# Substitutions in a nanobody against a TetR-family regulator

The target was a putative TetR-family transcriptional regulator from *Corynebacterium*.

Target sequence: MRAEAHENRQAILIAAWRMFSTVGIDVSMRTIASEAGVGIGTLYRHFPTKQDLLTGLFDYGRERLIDIIDRHTAGWENAQQATEAWSSFVHSVAELQLGAIATQVVPTIVENLDFEADLVPRMNELMEQLERVLHRARRWNLLREDVDALHFHLGLAAITRPLPDTAQQFVPNYQPWLVETYIRGLKP

Starting nanobody (numbered sequentially along the chain): QVQLQESGGGLVQAGGSLRLSCAASGSVSSINSMGWYRQAPGKLRELVAAILSNGKTNYADSVKGRFTISRDNAKNTVYLQMNSLKAEDTAVYYCNAKIIVGLFVLNYWGQGTQVTVSS

Backbone model:
Amino acid sequence: MRAEAHENRQAILIAAWRMFSTVGIDVSMRTIASEAGVGIGTLYRHFPTKQDLLTGLFDYGRERLIDIIDRHTAGWENAQQATEAWSSFVHSVAELQLGAIATQVVPTIVENLDFEADLVPRMNELMEQLERVLHRARRWNLLREDVDALHFHLGLAAITRPLPDTAQQFVPNYQPWLVETYIRGLKP
Amino acid sequence: QVQLQESGGGLVQAGGSLRLSCAASGSVSSINSMGWYRQAPGKLRELVAAILSNGKTNYADSVKGRFTISRDNAKNTVYLQMNSLKAEDTAVYYCNAKIIVGLFVLNYWGQGTQVTVSS
């Protein structure tokens, strides 16, 4: 596999992620190809159907979240470091905007994958990894006991929904501000 | 919250048939998958059959061709028709419902119903 082909696949996934987060799942394959800077033929070579693209996008999002989790497994040696690690973690996850992807992509790919054998174990594994970070935050008194991974995910997804382009012009930096407010609210 | 109510278990001769039913109540419109797992003494709980909201089905290899899962969407009920039963099918059968919320899979379980296949 050539390095150029790998770069094209990533460019397509990055463009698709951005378009689905802002425009929605109905955006055309041609629009995604244009946004990625590739020809439509190249896009279809990597993703023969829209369902193939959505599956790739789910895996792309999983990899990004796992990377964030992995980068925050160390650095919890004292209260100051733990506070910084927790804040960095929450802000990093918020920037993924997983809420938009989860509500639009996951329901669609359930229909196209072996749900019981493939998707469920992958989702469970990801959530177990997330819970381990939350457990560390609880041990450092940064996360209240009544917030589990589901509550954390739903709350963060709710407050990080993308704003329309026009609204973003009027309320810049609102999401980071609200995420910080959420972090304060999560304290015991 | 989803509550599951199972029925239809019992004692049956090898080669016979049983039909299990599982009625779901509560947040039923959110259910992504319903199905049956079973657990024999000394064994781990294993998937028997599942049916997705789109009608797609999955079966364990050991029951393919003998068991059929179906759904009545109007009643939010799934059925497991078990034909050509064998002694190794003896187990407690559990109804399961799965709801996907964001990146999470929530599992709901029934109380289980005993199926005993006599030789």

All structures and binding effects described here were computed rather than measured.

## Phe104→Ile and Val105→Thr

In the binder's CDR3, Phe104 lay against target Met127, Leu130, Ala149, Leu150 and His153, and Val105 against target Val120 and Met123. Predicted binding with Ile and Thr in their places was impaired, and the starting design remained the current lead. No reliable pose emerged. A lost ring or an added hydroxyl could each have disturbed this largely nonpolar surface.

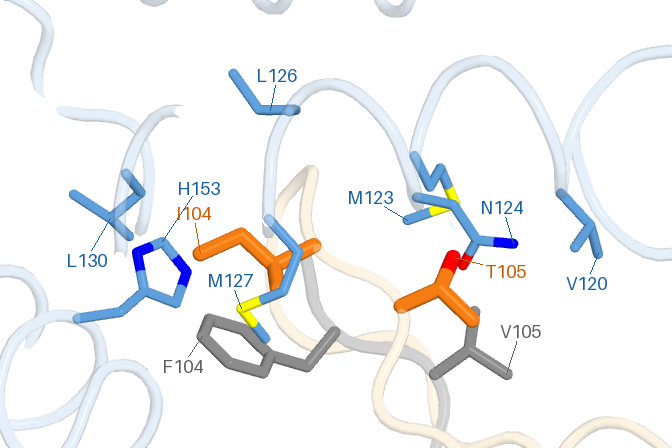
Phe104→Ile and Val105→Thr near target Val120, Met123, Met127 and His153, with old side chains gray, new ones orange and target residues blue. Throughout, dashed lines are the polar contacts of just the one model drawn; a bond that most other predictions lack is treated as absent in the text.

## Phe104→Leu

This substitution changed only the ring that met target Met127, Leu130 and their neighbors. The variant was predicted to bind far more loosely than the current lead. Its placement was uncertain, but because leucine is also hydrophobic, the site probably needed phenylalanine's size or flat shape.

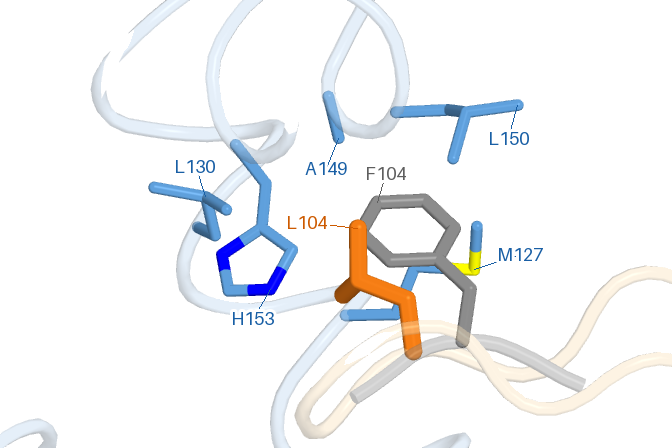
Phe104→Leu among target Met127, Leu130, Ala149, Leu150 and His153.

## Leu103→Arg

Binder Leu103, in CDR3, touched target Leu98, Ala102, Leu126 and His153, and its backbone hydrogen-bonded to that histidine. With Arg in place, the binder fell far behind the current lead in predicted binding. It had no dependable pose, plausibly because burying a charge among nonpolar side chains is costly.

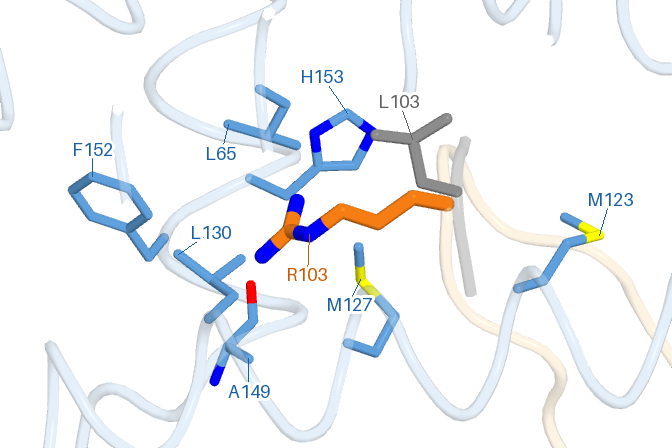
Leu103→Arg, laid onto the earlier design's pose, near target Leu65, Met123, Phe152 and His153.

## Leu103→Gly and Phe104→Thr

These adjacent binder residues together covered a target surface extending from Leu98 to Leu130 and His153. Their replacement brought a large predicted affinity loss. The variant could not be positioned with confidence; both substitutions removed hydrophobic bulk, and their effects were not separable.

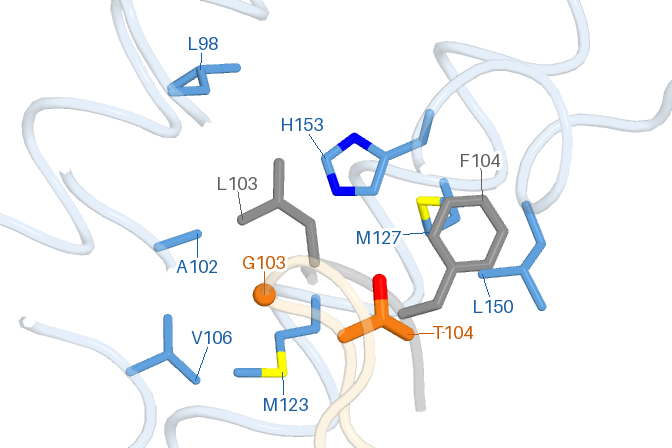
Leu103→Gly and Phe104→Thr near target Leu98, Ala102, Met127 and His153.

## Leu103→Ala

Alanine shortened the side chain that had reached target Leu98 and Leu126. Modelled binding was impaired. The pose was unresolved, but a methyl group presumably left too much of the pocket empty.

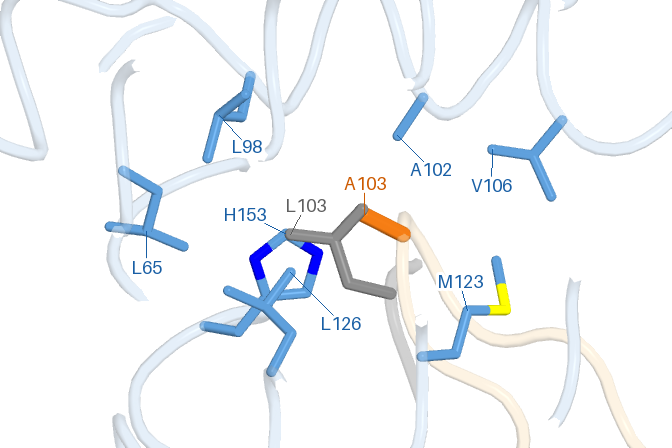
Leu103→Ala near target Leu98, Ala102, Leu126 and His153.

## Ile100→Trp

Binder Ile100, also in CDR3, rested on target Val110 and Phe115. The Trp variant was expected to bind more loosely than the current lead. No trustworthy arrangement was found, and the indole may have been too bulky here.

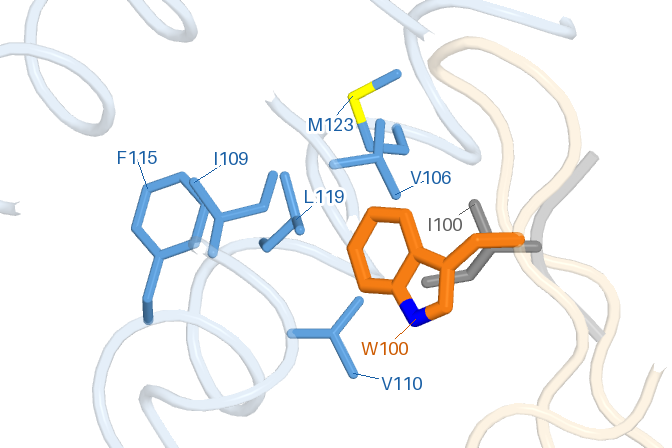
Ile100→Trp near target Val106, Val110, Phe115 and Met123.

## Ile100→Trp and Leu106→Val

The same substitution beside target Val110 and Phe115 was paired with shortening CDR3 Leu106, which touched target Leu150. This binder underperformed the current lead in the prediction.

Trp100 kept the old partners and added target Val106, while the binder's own Val106 only grazed Leu150. Binder Leu47 lost target Glu116, binder Leu52 moved from Phe115 to Leu113, and binder Asn32 gained Val110. The larger ring may have been accommodated by shifting other parts of the interface.

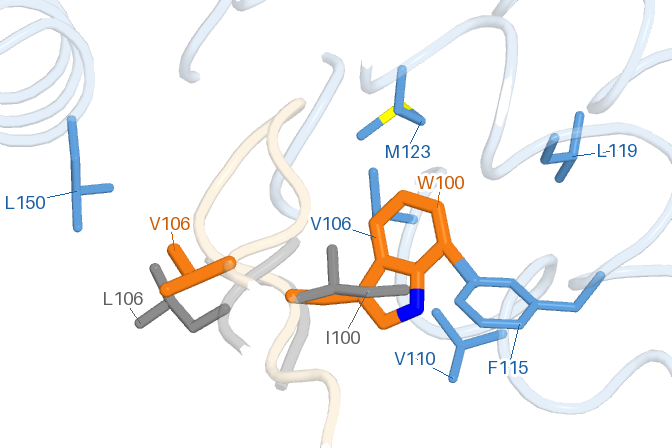
Ile100→Trp and Leu106→Val near target Val106, Val110, Phe115 and Leu150.

## Ile100→Leu and Leu103→Tyr

This variant altered both the isoleucine on target Val110 and Phe115 and the leucine between target Leu98, Ala102, Leu126 and His153. The calculation indicated an affinity gain, and the variant became the current lead.

Leu100 met target Val106, Phe115 and Met123. Tyr103 gave up His153 but kept the other partners, added Phe58, Gly61, Arg62 and Met123, and hydrogen-bonded to the backbone of Phe58 and Arg62. A ring with a polar tip probably filled the pocket more fully, although neither substitution was tested alone.

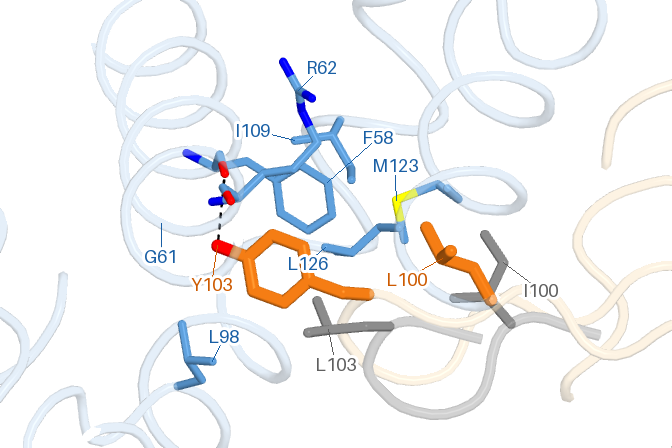
Ile100→Leu and Leu103→Tyr near target Phe58, Gly61, Arg62, Leu98 and Met123.

## Asn32→Glu and Phe104→Gln

In the current lead, CDR1 Asn32 touched target Phe115, and Phe104 still occupied the site around target Met127 and Leu130. Predicted binding with Glu and Gln was severely impaired. No convincing pose was obtained. A polar amide in the ring's nonpolar site was a likely liability, though the new charge may have contributed.

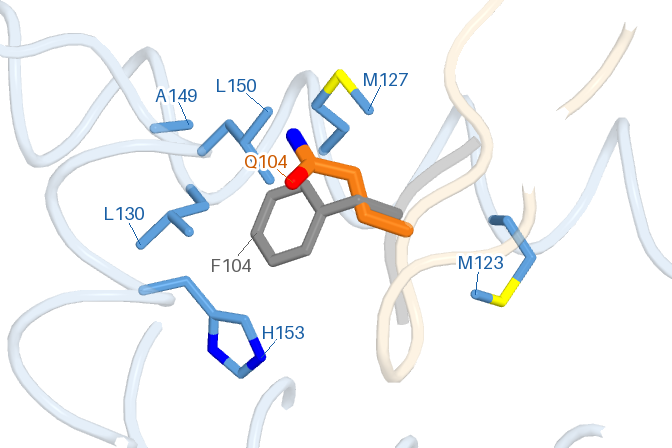
Phe104→Gln, laid onto the earlier design's pose, near target Met127, Leu130, Leu150 and His153.

## Asn54→Phe and Leu106→Val

Binder Asn54, in CDR2, lay against target Glu111, and Leu106 against target Leu150. The variant was predicted to bind about as tightly as the current lead, which was retained. Phe54 added target Val110, and binder Val106 kept Leu150. Both positions seemed tolerant, unless opposing effects cancelled.

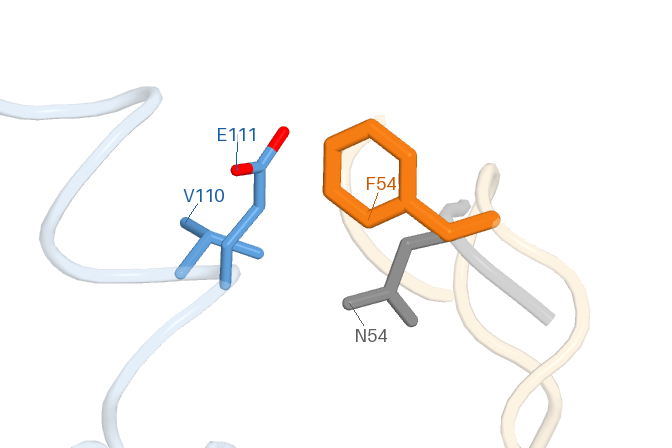
Asn54→Phe beside target Val110 and Glu111.

## Asn58→His and Leu106→Ile

CDR2 Asn58 only brushed target Asp114 and Glu116, while Leu106 leaned on target Leu150. With His and Ile in place, the binder roughly matched the current lead in modelled binding and was not adopted. His58 settled against Glu116 and Ile106 retained Leu150, suggesting that this contact accepted various aliphatic shapes.

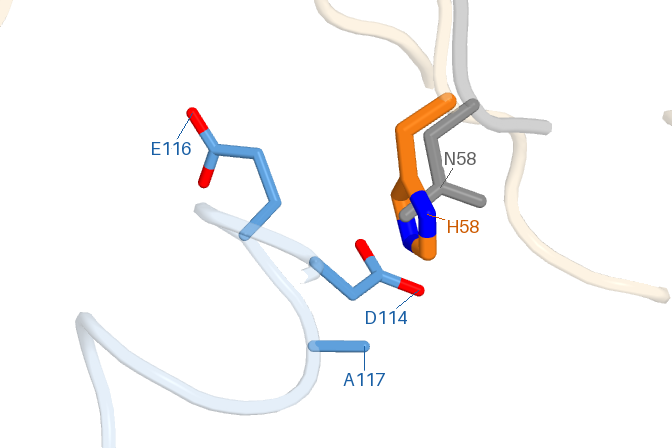
Asn58→His near target Asp114, Glu116 and Ala117.

## Leu100→Ile and Tyr103→Trp

Binder Leu100 touched target Val106, Phe115 and Met123, and Tyr103 reached the backbone of target Phe58 and Arg62. Predicted affinity changed little with these substitutions, and the current lead stood.

Ile100 exchanged Val106 for Val110. Trp103 added target Trp17 and Ile101 and hydrogen-bonded to the Leu98 backbone instead, while binder Phe104 lost Ala149 and Leu150. The pocket evidently accepted either ring, the larger perhaps at its neighbor's expense.

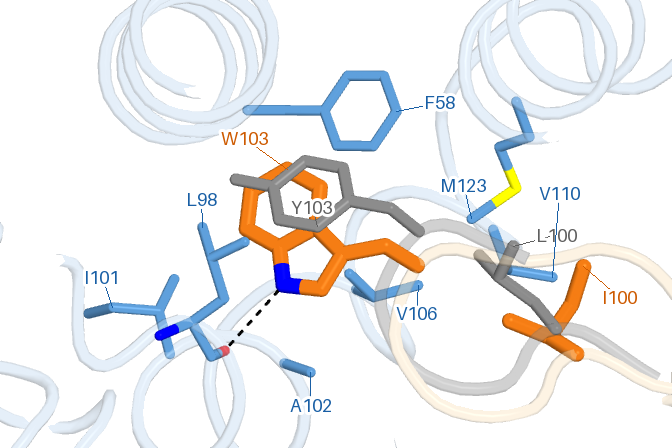
Leu100→Ile and Tyr103→Trp near target Phe58, Leu98, Ile101, Val110 and Met123.

## Lys98→Met and Val105→Tyr

CDR3 Lys98 formed a salt bridge with target Glu116 and touched Phe115 and Val120; binder Val105 met Val120 and Met123. Computed binding under these substitutions was greatly impaired. The binding geometry was uncertain. Methionine could not preserve the charge pair, and tyrosine may have crowded valine's site.

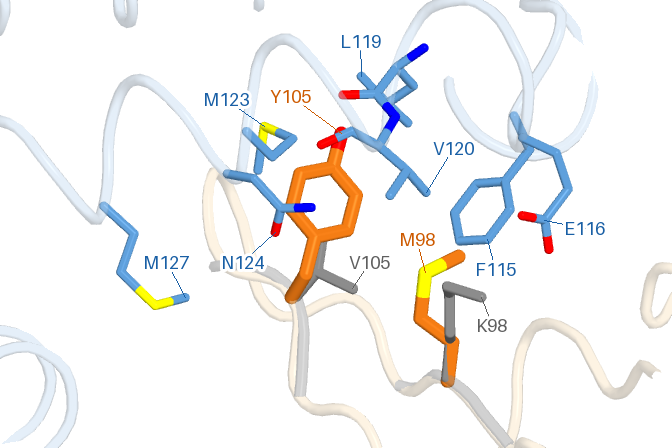
Lys98→Met and Val105→Tyr, laid onto the earlier design's pose, near target Glu116, Val120 and Met123.

## Thr57→Leu and Gly102→Asp

CDR2 Thr57 had no persistent target contact, and CDR3 Gly102 merely skimmed target Phe58, Ala102, Val106, Met123 and His153. The variant was predicted to bind more tightly and became the current lead.

Leu57 likewise made no lasting contact. Asp102 fitted against target Ala102 and His153 and hydrogen-bonded to Thr103 and His153. Engaging these polar groups was the likelier source of the gain, though an indirect effect of Leu57 was not excluded.

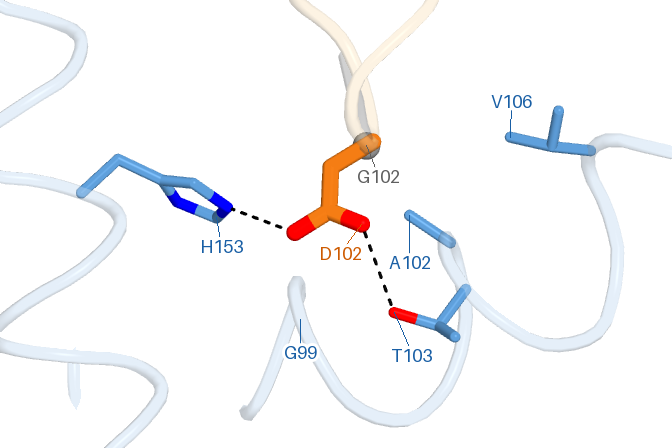
Gly102→Asp near target Ala102, Thr103 and His153.

## Ser33→Ala

CDR1 Ser33 touched target Phe115 and hydrogen-bonded to Glu116. With Ala in place, the binder was predicted to underperform the current lead. Ala33 kept Phe115 but lost the hydrogen bond, and binder Asn32 slipped off Phe115. The hydroxyl probably both satisfied the carboxylate and steadied the loop.

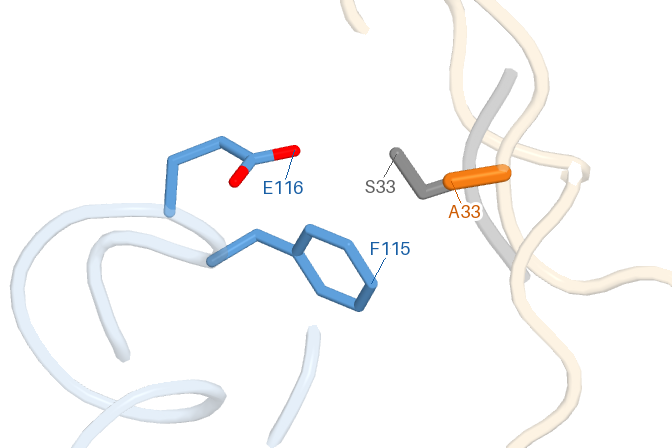
Ser33→Ala beside target Phe115 and Glu116.

## Leu52→Phe and Phe104→Ser

CDR2 Leu52 rested on target Phe115, and Phe104 filled the site bounded by target Met127, Leu130 and His153. The pair produced a steep predicted affinity loss and no credible pose. This agreed with every earlier replacement of Phe104, leaving the effect of Phe52 unknown.

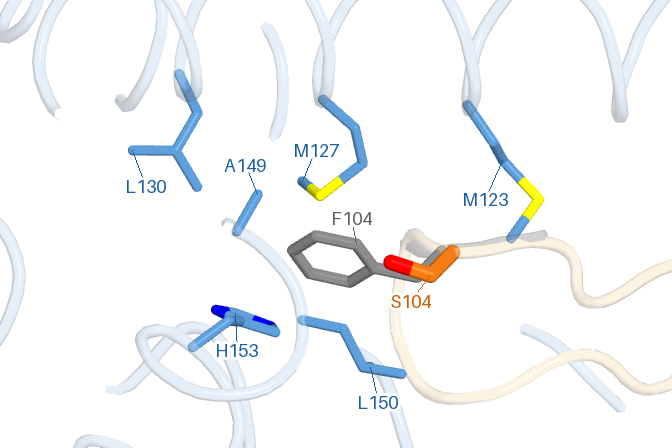
Phe104→Ser near target Met127, Leu130, Leu150 and His153.

## Leu52→Val

This substitution trimmed the CDR2 side chain lying on target Phe115. Predicted binding was improved, and the variant became the current lead. Val52 kept Phe115, while binder Asn54 gained a hydrogen bond to the backbone of target Val110. The shorter side chain may have let the loop settle closer.

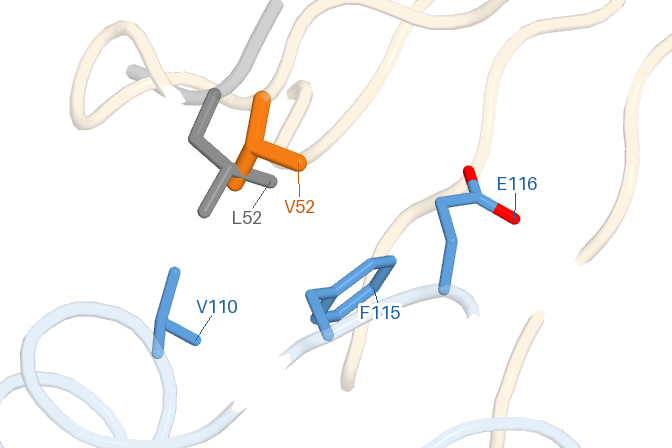
Leu52→Val near target Val110, Phe115 and Glu116.

## What the predictions favor

The best design carried Leu52→Val, Thr57→Leu, Ile100→Leu, Gly102→Asp and Leu103→Tyr. It had a confidently modelled interface and far better predicted binding than the starting nanobody.

Final sequence: QVQLQESGGGLVQAGGSLRLSCAASGSVSSINSMGWYRQAPGKLRELVAAIVSNGKLNYADSVKGRFTISRDNAKNTVYLQMNSLKAEDTAVYYCNAKILVDYFVLNYWGQGTQVTVSS

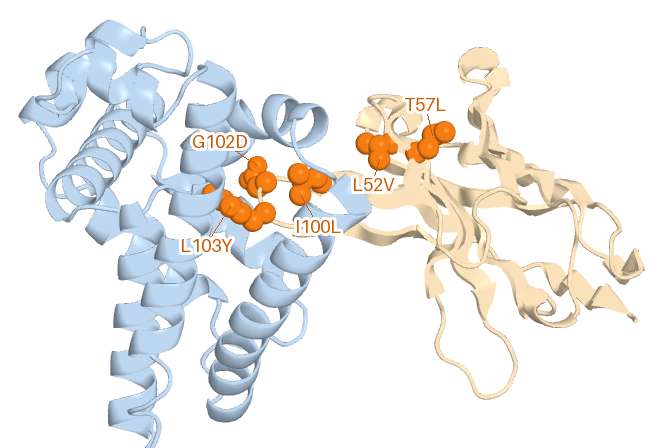
The final complex, with the target pale blue, the binder pale orange and side chains that differ from the start as orange spheres.

The predictions favored a CDR3 anchored by adjacent aromatic residues: Phe104 against target Met127, Leu130 and His153, and Tyr103, or comparably Trp, in the pocket lined by target Phe58, Leu98 and Leu126. Aliphatic residues suited binder positions 100, 105 and 106, with some latitude at 106, and Val was preferred to Leu at 52.

Polar partners completed the modelled interface: binder Asp102 for target Thr103 and His153, Ser33 and Lys98 for target Glu116, and Asn54 for the target backbone at Val110 and Glu111. The predictions argued against replacing Phe104, placing a small or positively charged residue at 103, enlarging 100 to Trp, or removing the Ser33 hydroxyl. Keeping Lys98 and Val105 also appeared prudent, although they were altered only in combinations.